# Fitting a nanobody to a bacterial tautomerase family protein

The target was a bacterial protein of the tautomerase family. The site was a helical surface rich in acidic and basic side chains, with a few hydrophobic ones among them.

Target sequence: MSQVKLYGVREQLLPIRERLSDVVHSCVVDALQFPANKRAHRFFYLDKDDFYWPETASERYVILEFMMMEGRTVETKKRLIHLLYERVCEQLDLAVTDLEICILESPAHNWGFRGMTGDEIQLNYTITI

Starting nanobody (VHH): EVQLQESGGGLVQAGGSLRLSCAASGRSISRFDMGWFRQAPGKEREFVAEILRSGLYSYYADSVKGRFTISRDNAKNTVYLQMNSLKPEDTAVYYCAAKDFLSSEYSYWGQGTQVTVSS

Here is the predicted structure of the unmutated complex.
């Protein structure tokens, strides 16, 4: 399971939210081989005075935070990040300095879905991920 | 629609080198992630290498890391696979493939070129 939080300045992020969500999801489906119908994205629109960005960035600065279960290789996670830079920056006309990405992982037993822990579900549907 | 044509295959001694080319037509490959796959007789097709559309990032199967290099030249609409230190187990038909923009699957395939590595 991959959950995504998307942060940016309200006036910059709101107009692009649907396209950004589509592009990010395409990267998740590609890199993590997840089902295309499992999208969990949450947009955090910040007022300009509540969001600081690095000197190398602009008010278009976007932070992507991925939360996912442990188990992917380093190479898979790097490929996800590379795809995000390639697709998001190209499709949203966003500078690479305006995109920052963090992947946070936790063990399967720290996750809950449908009344079960993540390790209970893993036993039911696959080790093929 | 993009059409892909591989070339550069042949017979080579173990330890030798070959460079495969994949010429694309119909569309520019600049918007496509490109890959090489191979299939030995009686085996399933396997991933060899991938290069993303910018040309900045490449990925390899463990069996070829350090020996093979994928590259692209968007101006010539061509993708290459430099194969060094070839082994008999590299013997296969090699296929060029393209993954359309935002797709998770390779949708366009060439006809393949035979690479035979003799001991």
């Amino acid at each position: 399971m991959s959950q995504v939080k998307l942060y940016g300045v309200r006036e910059q992020l709101l107009p692009i939210r649907e396209r950004l969500s589509d592009v990010v999801h395409s990267c998740v489906v590609d890199a993590l081989q997840f089902p295309a119908n499992k999208r969990a994205h949450r947009f955090f629109y910040l007022d300009k005075d509540d969001f600081y960005w690095p000197e190398t960035a602009s008010e278009r600065y976007v932070i992507l935070e991925f939360m996912m279960m442990e188990g992917r290789t380093v190479e898979t996670k790097k490929r996800l990040i590379h795809l995000l830079y390639e697709r998001v920056c190209e499709q949203l006309d966003l500078a690479v300095t305006d995109l920052e990405i963090c992947i946070l992982e936790s063990p399967a037993h720290n996750w809950g879905f449908r009344g079960m822990t993540g390790d209970e579900i893993q036993l039911n549907y696959t080790i093929t991920i | 629609e993009v059409q892909l044509q591989e070339s550069g295959g042949g017979l080579v001694q173990a330890g030798g080198s070959l460079r495969l080319s994949c010429a694309a037509s119909g569309r520019s490959i600049s918007r496509f992630d490109m890959g090489w796959f191979r299939q030995a007789p009686g085996k399933e097709r396997e991933f060899v290498a991938e290069i993303l559309r910018s040309g900045l990032y490449s990925y390899y199967a463990d069996s070829v890391k350090g020996r093979f290099t994928i590259s692209r030249d968007n101006a010539k609409n061509t993708v290459y696979l430099q194969m060094n230190s070839l082994k008999p187990e590299d013997t296969a038909v090699y296929y060029c493939a393209a993954k359309d923009f935002l797709s998770s699957e390779y949708s366009y395939w060439g006809q393949g070129t035979q690479v035979t590595v003799s001991s």

Residues are numbered sequentially along each chain, not by an antibody scheme. The binder's CDR2 loop lay along the target stretch from E75 to E90, CDR1 sat near target D30 and R87, and CDR3 reached across to target V23, S26 and V29.

Every structure and outcome here is a model's prediction, plausible but not checked by experiment. Each variant was made from the working design, meaning the highest-ranked sequence so far, and its replacements were kept only if it ranked higher still.

## 1. E50->L and L102->K

Binder E50, in CDR2, formed a salt bridge with target R79, while L102, in CDR3, rested against target V23, S26 and R87. With both replaced, the variant ranked far lower than the starting design and could not be placed reliably on the target. Losing the salt bridge or bringing a lysine near target R87 could each have hurt, but their effects could not be separated.

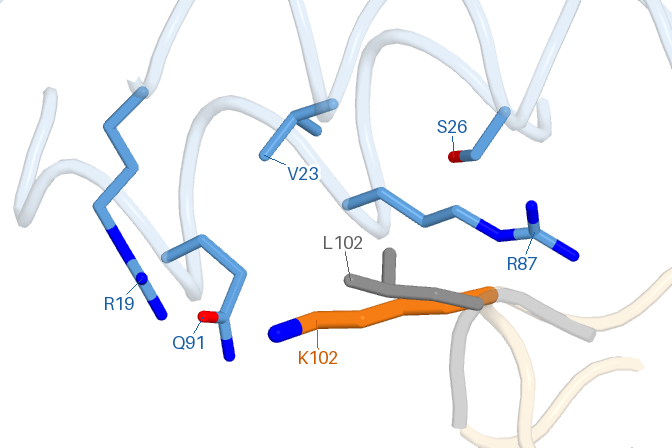
L102->K, with the variant laid onto the earlier design's pose, showing the old side chain in gray, the new one in orange, and target R19, V23, S26, R87 and Q91 in blue. Only one of the repeated predictions is pictured each time, with dashes for its possible hydrogen bonds; the description keeps to bonds found in a majority of the models.

## 2. Y57->W

The tyrosine at binder position 57, in CDR2, lay against target H82 and E86. Tryptophan ranked higher and entered the working design. It kept both contacts and added a hydrogen bond to H82. That bond, along with the broader ring, probably made a better match to this part of the helix.

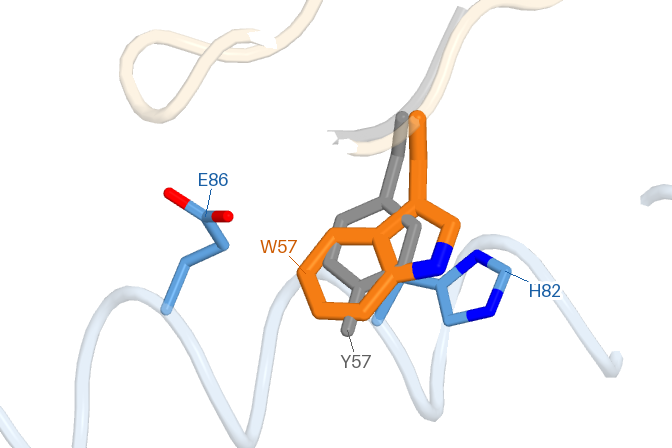
Y57->W beside target H82 and E86.

## 3. F101->I

In the working design, F101 in the binder's CDR3 touched target Q91. The isoleucine variant ranked higher, so this replacement was also kept. I101 still met Q91, while neighboring L102 lost its contact with target R87. A smaller, branched side chain may have suited the loop, though the contacts offered no clear explanation.

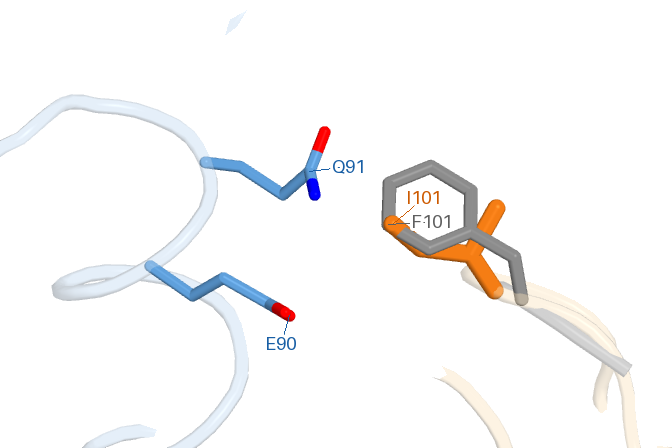
F101->I near target E90 and Q91.

## 4. S54->R and I101->P

Binder S54, in CDR2, hydrogen-bonded to target E86 through both backbone and side chain, and I101 touched target Q91. This pair ranked far lower, with no dependable arrangement of the complex. Arginine may have been too large for the serine's place, or proline may have distorted CDR3 by restricting its backbone.

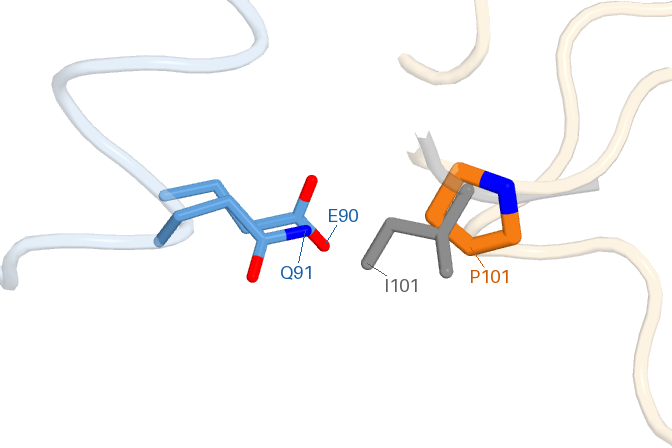
I101->P with target E90 and Q91.

## 5. R53->H

R53 in the binder's CDR2 made a salt bridge with target E90, but also sat near the like charge of target R87. Histidine ranked lower. It hydrogen-bonded to target E86 and E90, and binder R31 picked up a salt bridge to E90. Elsewhere, binder Y59 and K99 lost their packing against target E75 and D30, respectively. In this setting, the new bonds apparently did not make up for the losses.

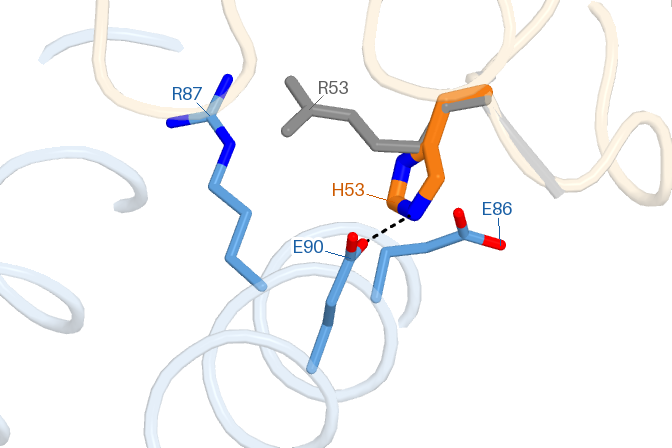
R53->H among target E86, R87 and E90.

## 6. D33->T

Binder D33, in CDR1, paired with target R87 while lying close to another acid, target D30. Threonine left the design ranked far lower. It made no lasting contact with the target, which suggested that the salt bridge was worth more than any relief from repulsion between the acids.

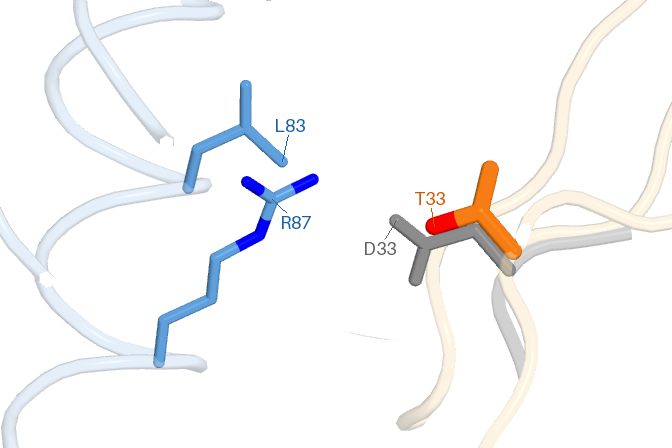
D33->T with target L83 and R87.

## 7. L52->F

The binder's CDR2 leucine nestled against target H82, L83 and E86. With phenylalanine the variant ranked about the same, and leucine stayed. The ring touched the same residues, so this spot seemed to have room for a larger hydrophobic group without rewarding it.

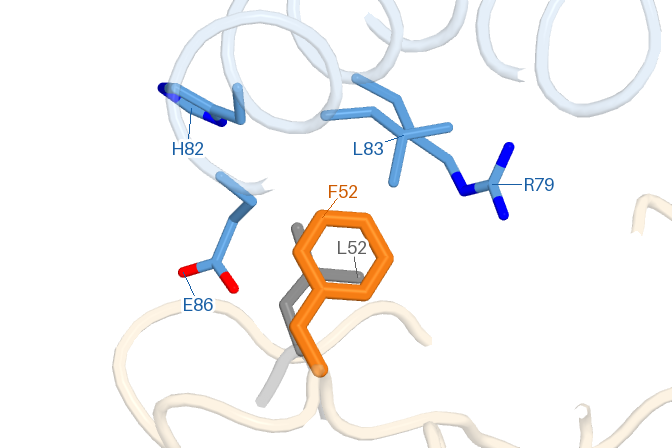
L52->F beside target R79, H82, L83 and E86.

## 8. L102->H

At this stage, binder L102 leaned on target V23 and S26. The histidine variant ranked far lower. H102 gave up both partners and instead touched and hydrogen-bonded to target Q91. Its flat, rigid ring may have fitted poorly beside V23 and S26, and a bond to Q91 alone was apparently no substitute.

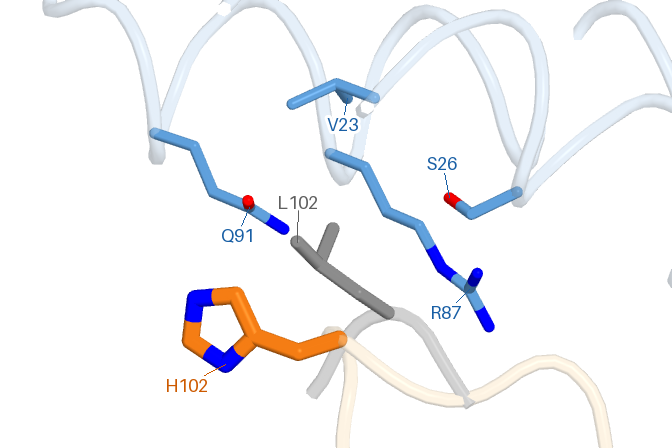
L102->H with target V23, S26, R87 and Q91.

## 9. E50->D

This replacement shortened the binder acid that paired with target R79 by one carbon. It ranked far lower. D50 still formed the salt bridge, so the contacts did not account for the drop. Possibly the shorter side chain could reach R79 only with poorer geometry.

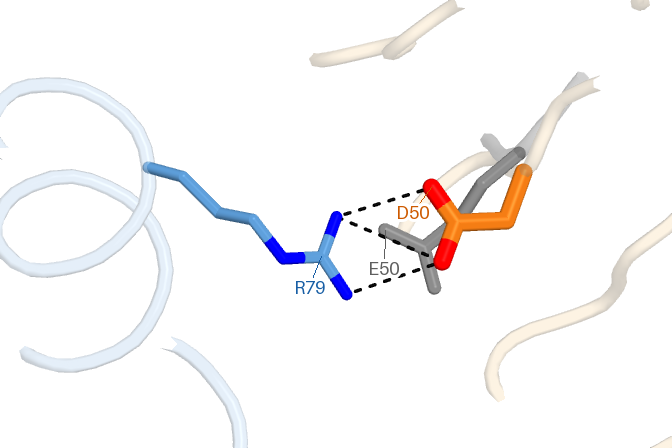
E50->D opposite target R79.

## 10. S103->A

Binder S103, in CDR3, made a backbone hydrogen bond to target R87. Alanine ranked about level with the working design and was not adopted. The bond survived, as one made by the backbone can, suggesting that the serine hydroxyl contributed little.

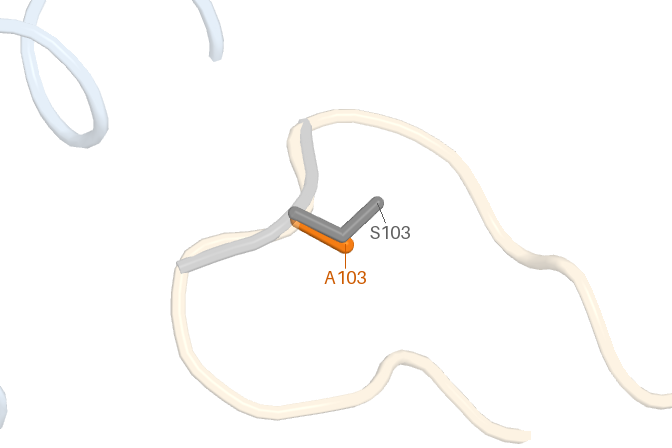
S103->A, with no target residue near enough to be drawn.

## 11. D33->E and R53->H

Binder D33 and R53 formed salt bridges with target R87 and E90, respectively. Replaced together, they gave a variant that ranked higher and became the working design.

E33 kept the bridge to R87. H53 packed against target E86 and E90 and hydrogen-bonded to E86 through backbone and side-chain atoms, while binder R31 paired with E90. Binder L102 regained target R87, although I101 drew away from target Q91.

Because R53->H alone had ranked lower against the same working design, D33->E made the difference when histidine was present. Its extra reach may have let it hold R87 while CDR2 settled against E86. Whether it would have helped alone was not tested.

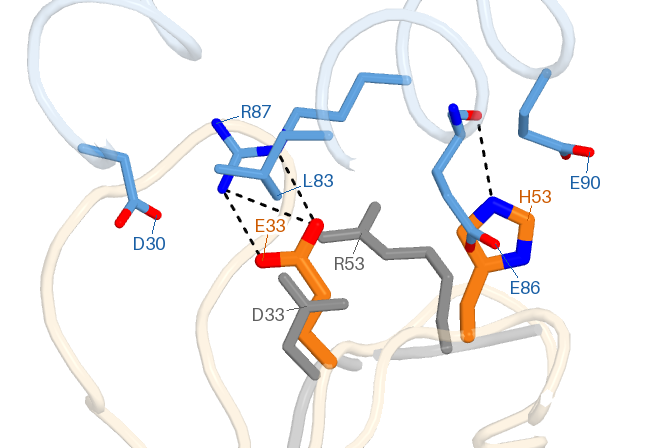
D33->E and R53->H with target D30, L83, E86, R87 and E90.

## 12. L52->F

In the updated working design, binder L52 still contacted target H82, L83 and E86. Phenylalanine again ranked about the same and was set aside. This time it also reached target R79, but the wider contact brought no evident benefit.

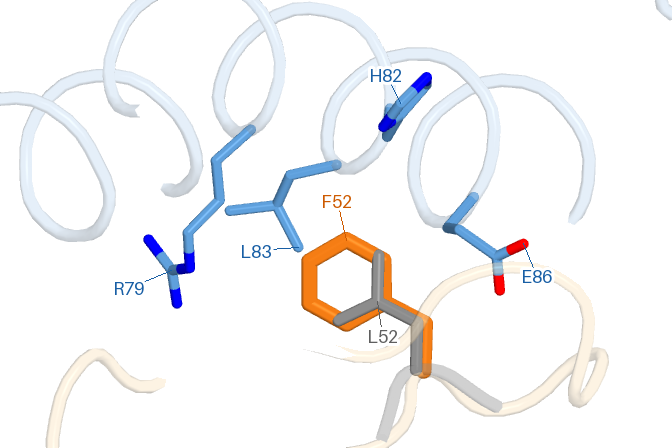
L52->F against target R79, H82, L83 and E86.

## 13. E50->D

Binder E50, still paired with target R79, was now shortened in the presence of E33 and H53. Once more, aspartate ranked far lower. The salt bridge remained, but binder L102 and S103 lost their contacts with target R87. Taken together, the two aspartate variants suggested that length mattered here as well as charge, perhaps by setting the spacing between the proteins.

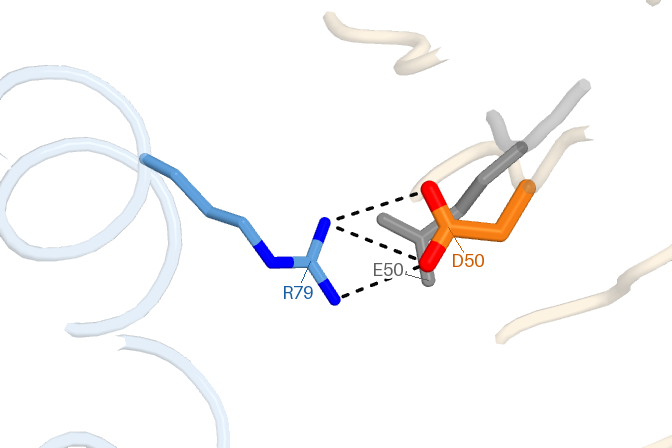
E50->D beside target R79.

## 14. W57->G

Glycine removed the binder ring that covered target H82 and E86. The variant ranked far lower, and the model found no convincing way to seat it. Lost packing was a likely cause, consistent with tryptophan's earlier advantage over tyrosine, and glycine may also have loosened CDR2.

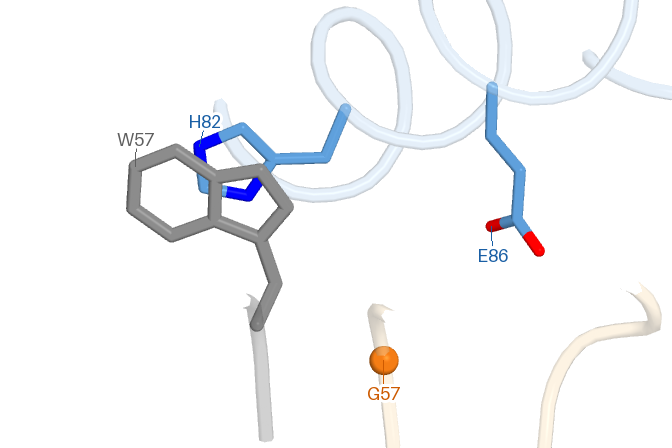
W57->G next to target H82 and E86.

## 15. L52->N and S103->K

Binder L52 sat against target H82, L83 and E86, and the backbone of S103 bonded to target R87. The double replacement ranked far lower, leaving the binder's position too uncertain to read contacts from. A polar asparagine beside L83 and a positive lysine near R87 were both plausible liabilities, but neither was tested alone.

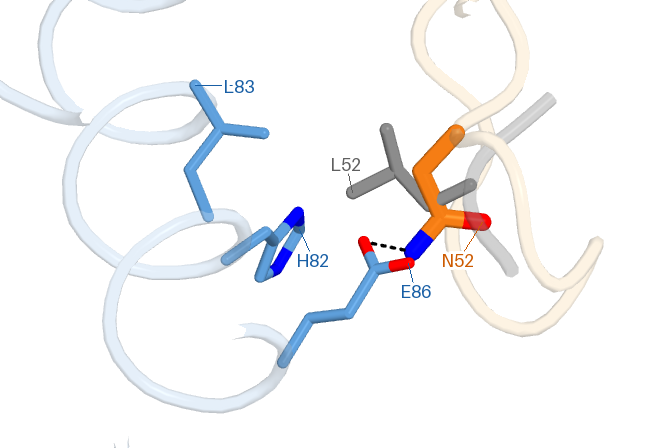
L52->N with target H82, L83 and E86.

## 16. R31->K and S104->V

R31 in the binder's CDR1 packed against target E90 and formed a salt bridge with it, while S104 in CDR3 touched target V29 and D30. This variant ranked lower. Both new side chains preserved the old contacts, so neither the cause nor the replacement responsible was clear.

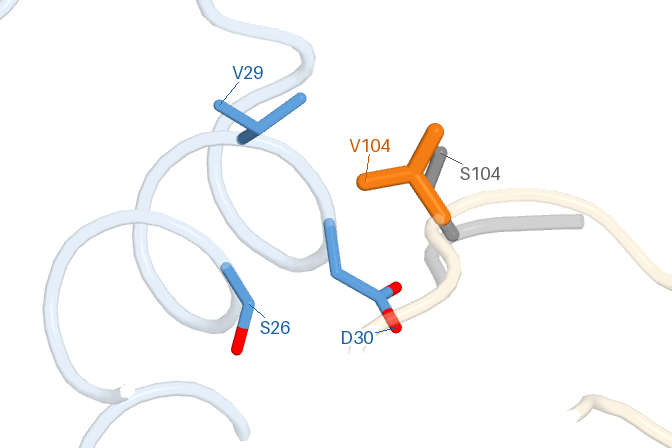
S104->V near target S26, V29 and D30.

## 17. I101->V and L102->N

Binder I101 only grazed target Q91, whereas L102 contacted target V23, R87 and Q91. The ranking was essentially unchanged, and the working design stayed as it was. V101 remained at the fringe, while N102 lay against target S26 and hydrogen-bonded to S26 and Q91. These polar contacts may have offset the lost leucine packing. Unlike histidine, asparagine stayed in touch with the helix carrying V23 and S26.

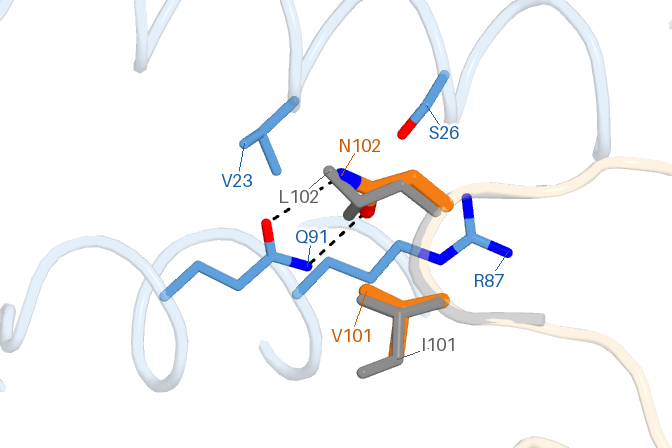
I101->V and L102->N with target V23, S26, R87 and Q91.

## 18. S104->D

The small, neutral serine at binder position 104 rested on target V29 and D30. Aspartate ranked far lower. It kept the contact with V29 but lost the one with D30, probably because the two negative charges repelled each other.

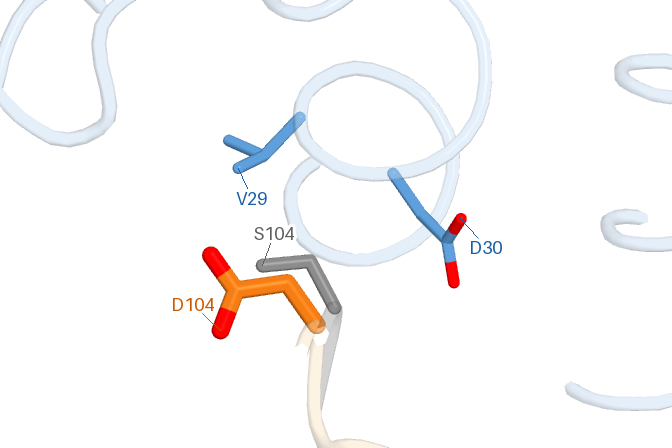
S104->D beside target V29 and D30.

## The final design

The best design overall was variant 11, carrying D33->E, R53->H, Y57->W and F101->I. It ranked far higher than the starting nanobody, and its interface was predicted with moderate confidence.

Final sequence: EVQLQESGGGLVQAGGSLRLSCAASGRSISRFEMGWFRQAPGKEREFVAEILHSGLWSYYADSVKGRFTISRDNAKNTVYLQMNSLKPEDTAVYYCAAKDILSSEYSYWGQGTQVTVSS

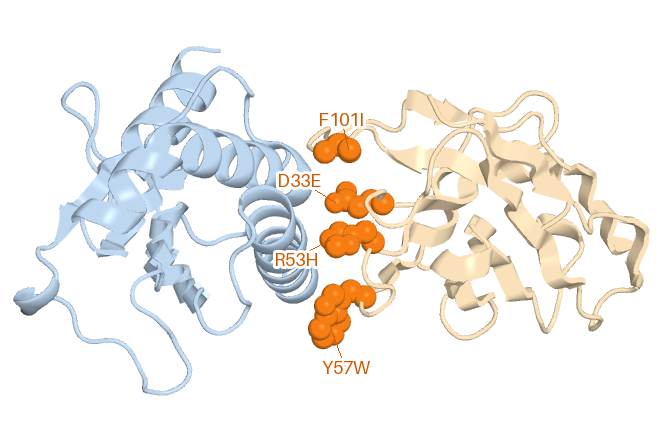
The whole final complex, with the target in pale blue, the binder in pale orange and the side chains that differ from the start as orange spheres.

## What this target wants from a binder

The predictions favored acids with enough reach for the target's arginines: binder E50 for R79, and binder E33, alongside H53, for R87. Histidine at 53 was favored only in that pairing. Further salt bridges joined binder R31, K65 and K99 to target E90, E75 and D30, respectively, although K65 and K99 were never varied.

Over target H82, L83 and E86, the model preferred a broad tryptophan ring at binder position 57 and accepted either leucine or phenylalanine at 52, with H53 and S54 supplying hydrogen bonds to E86. In CDR3, it favored isoleucine over phenylalanine at 101 and a small, neutral serine at 104. Position 102 did best when it reached target V23 or S26, as leucine did, or asparagine in the company of V101. Position 103 bonded through its backbone and accepted serine or alanine.

The single replacements to avoid, according to the predictions, were a shorter acid at binder position 50, threonine at 33, glycine at 57, histidine at 102 and an acid at 104, beside target D30. Variants that added a positive charge at 54, 102 or 103 also ranked far lower, but each carried a second replacement, so that warning is less certain.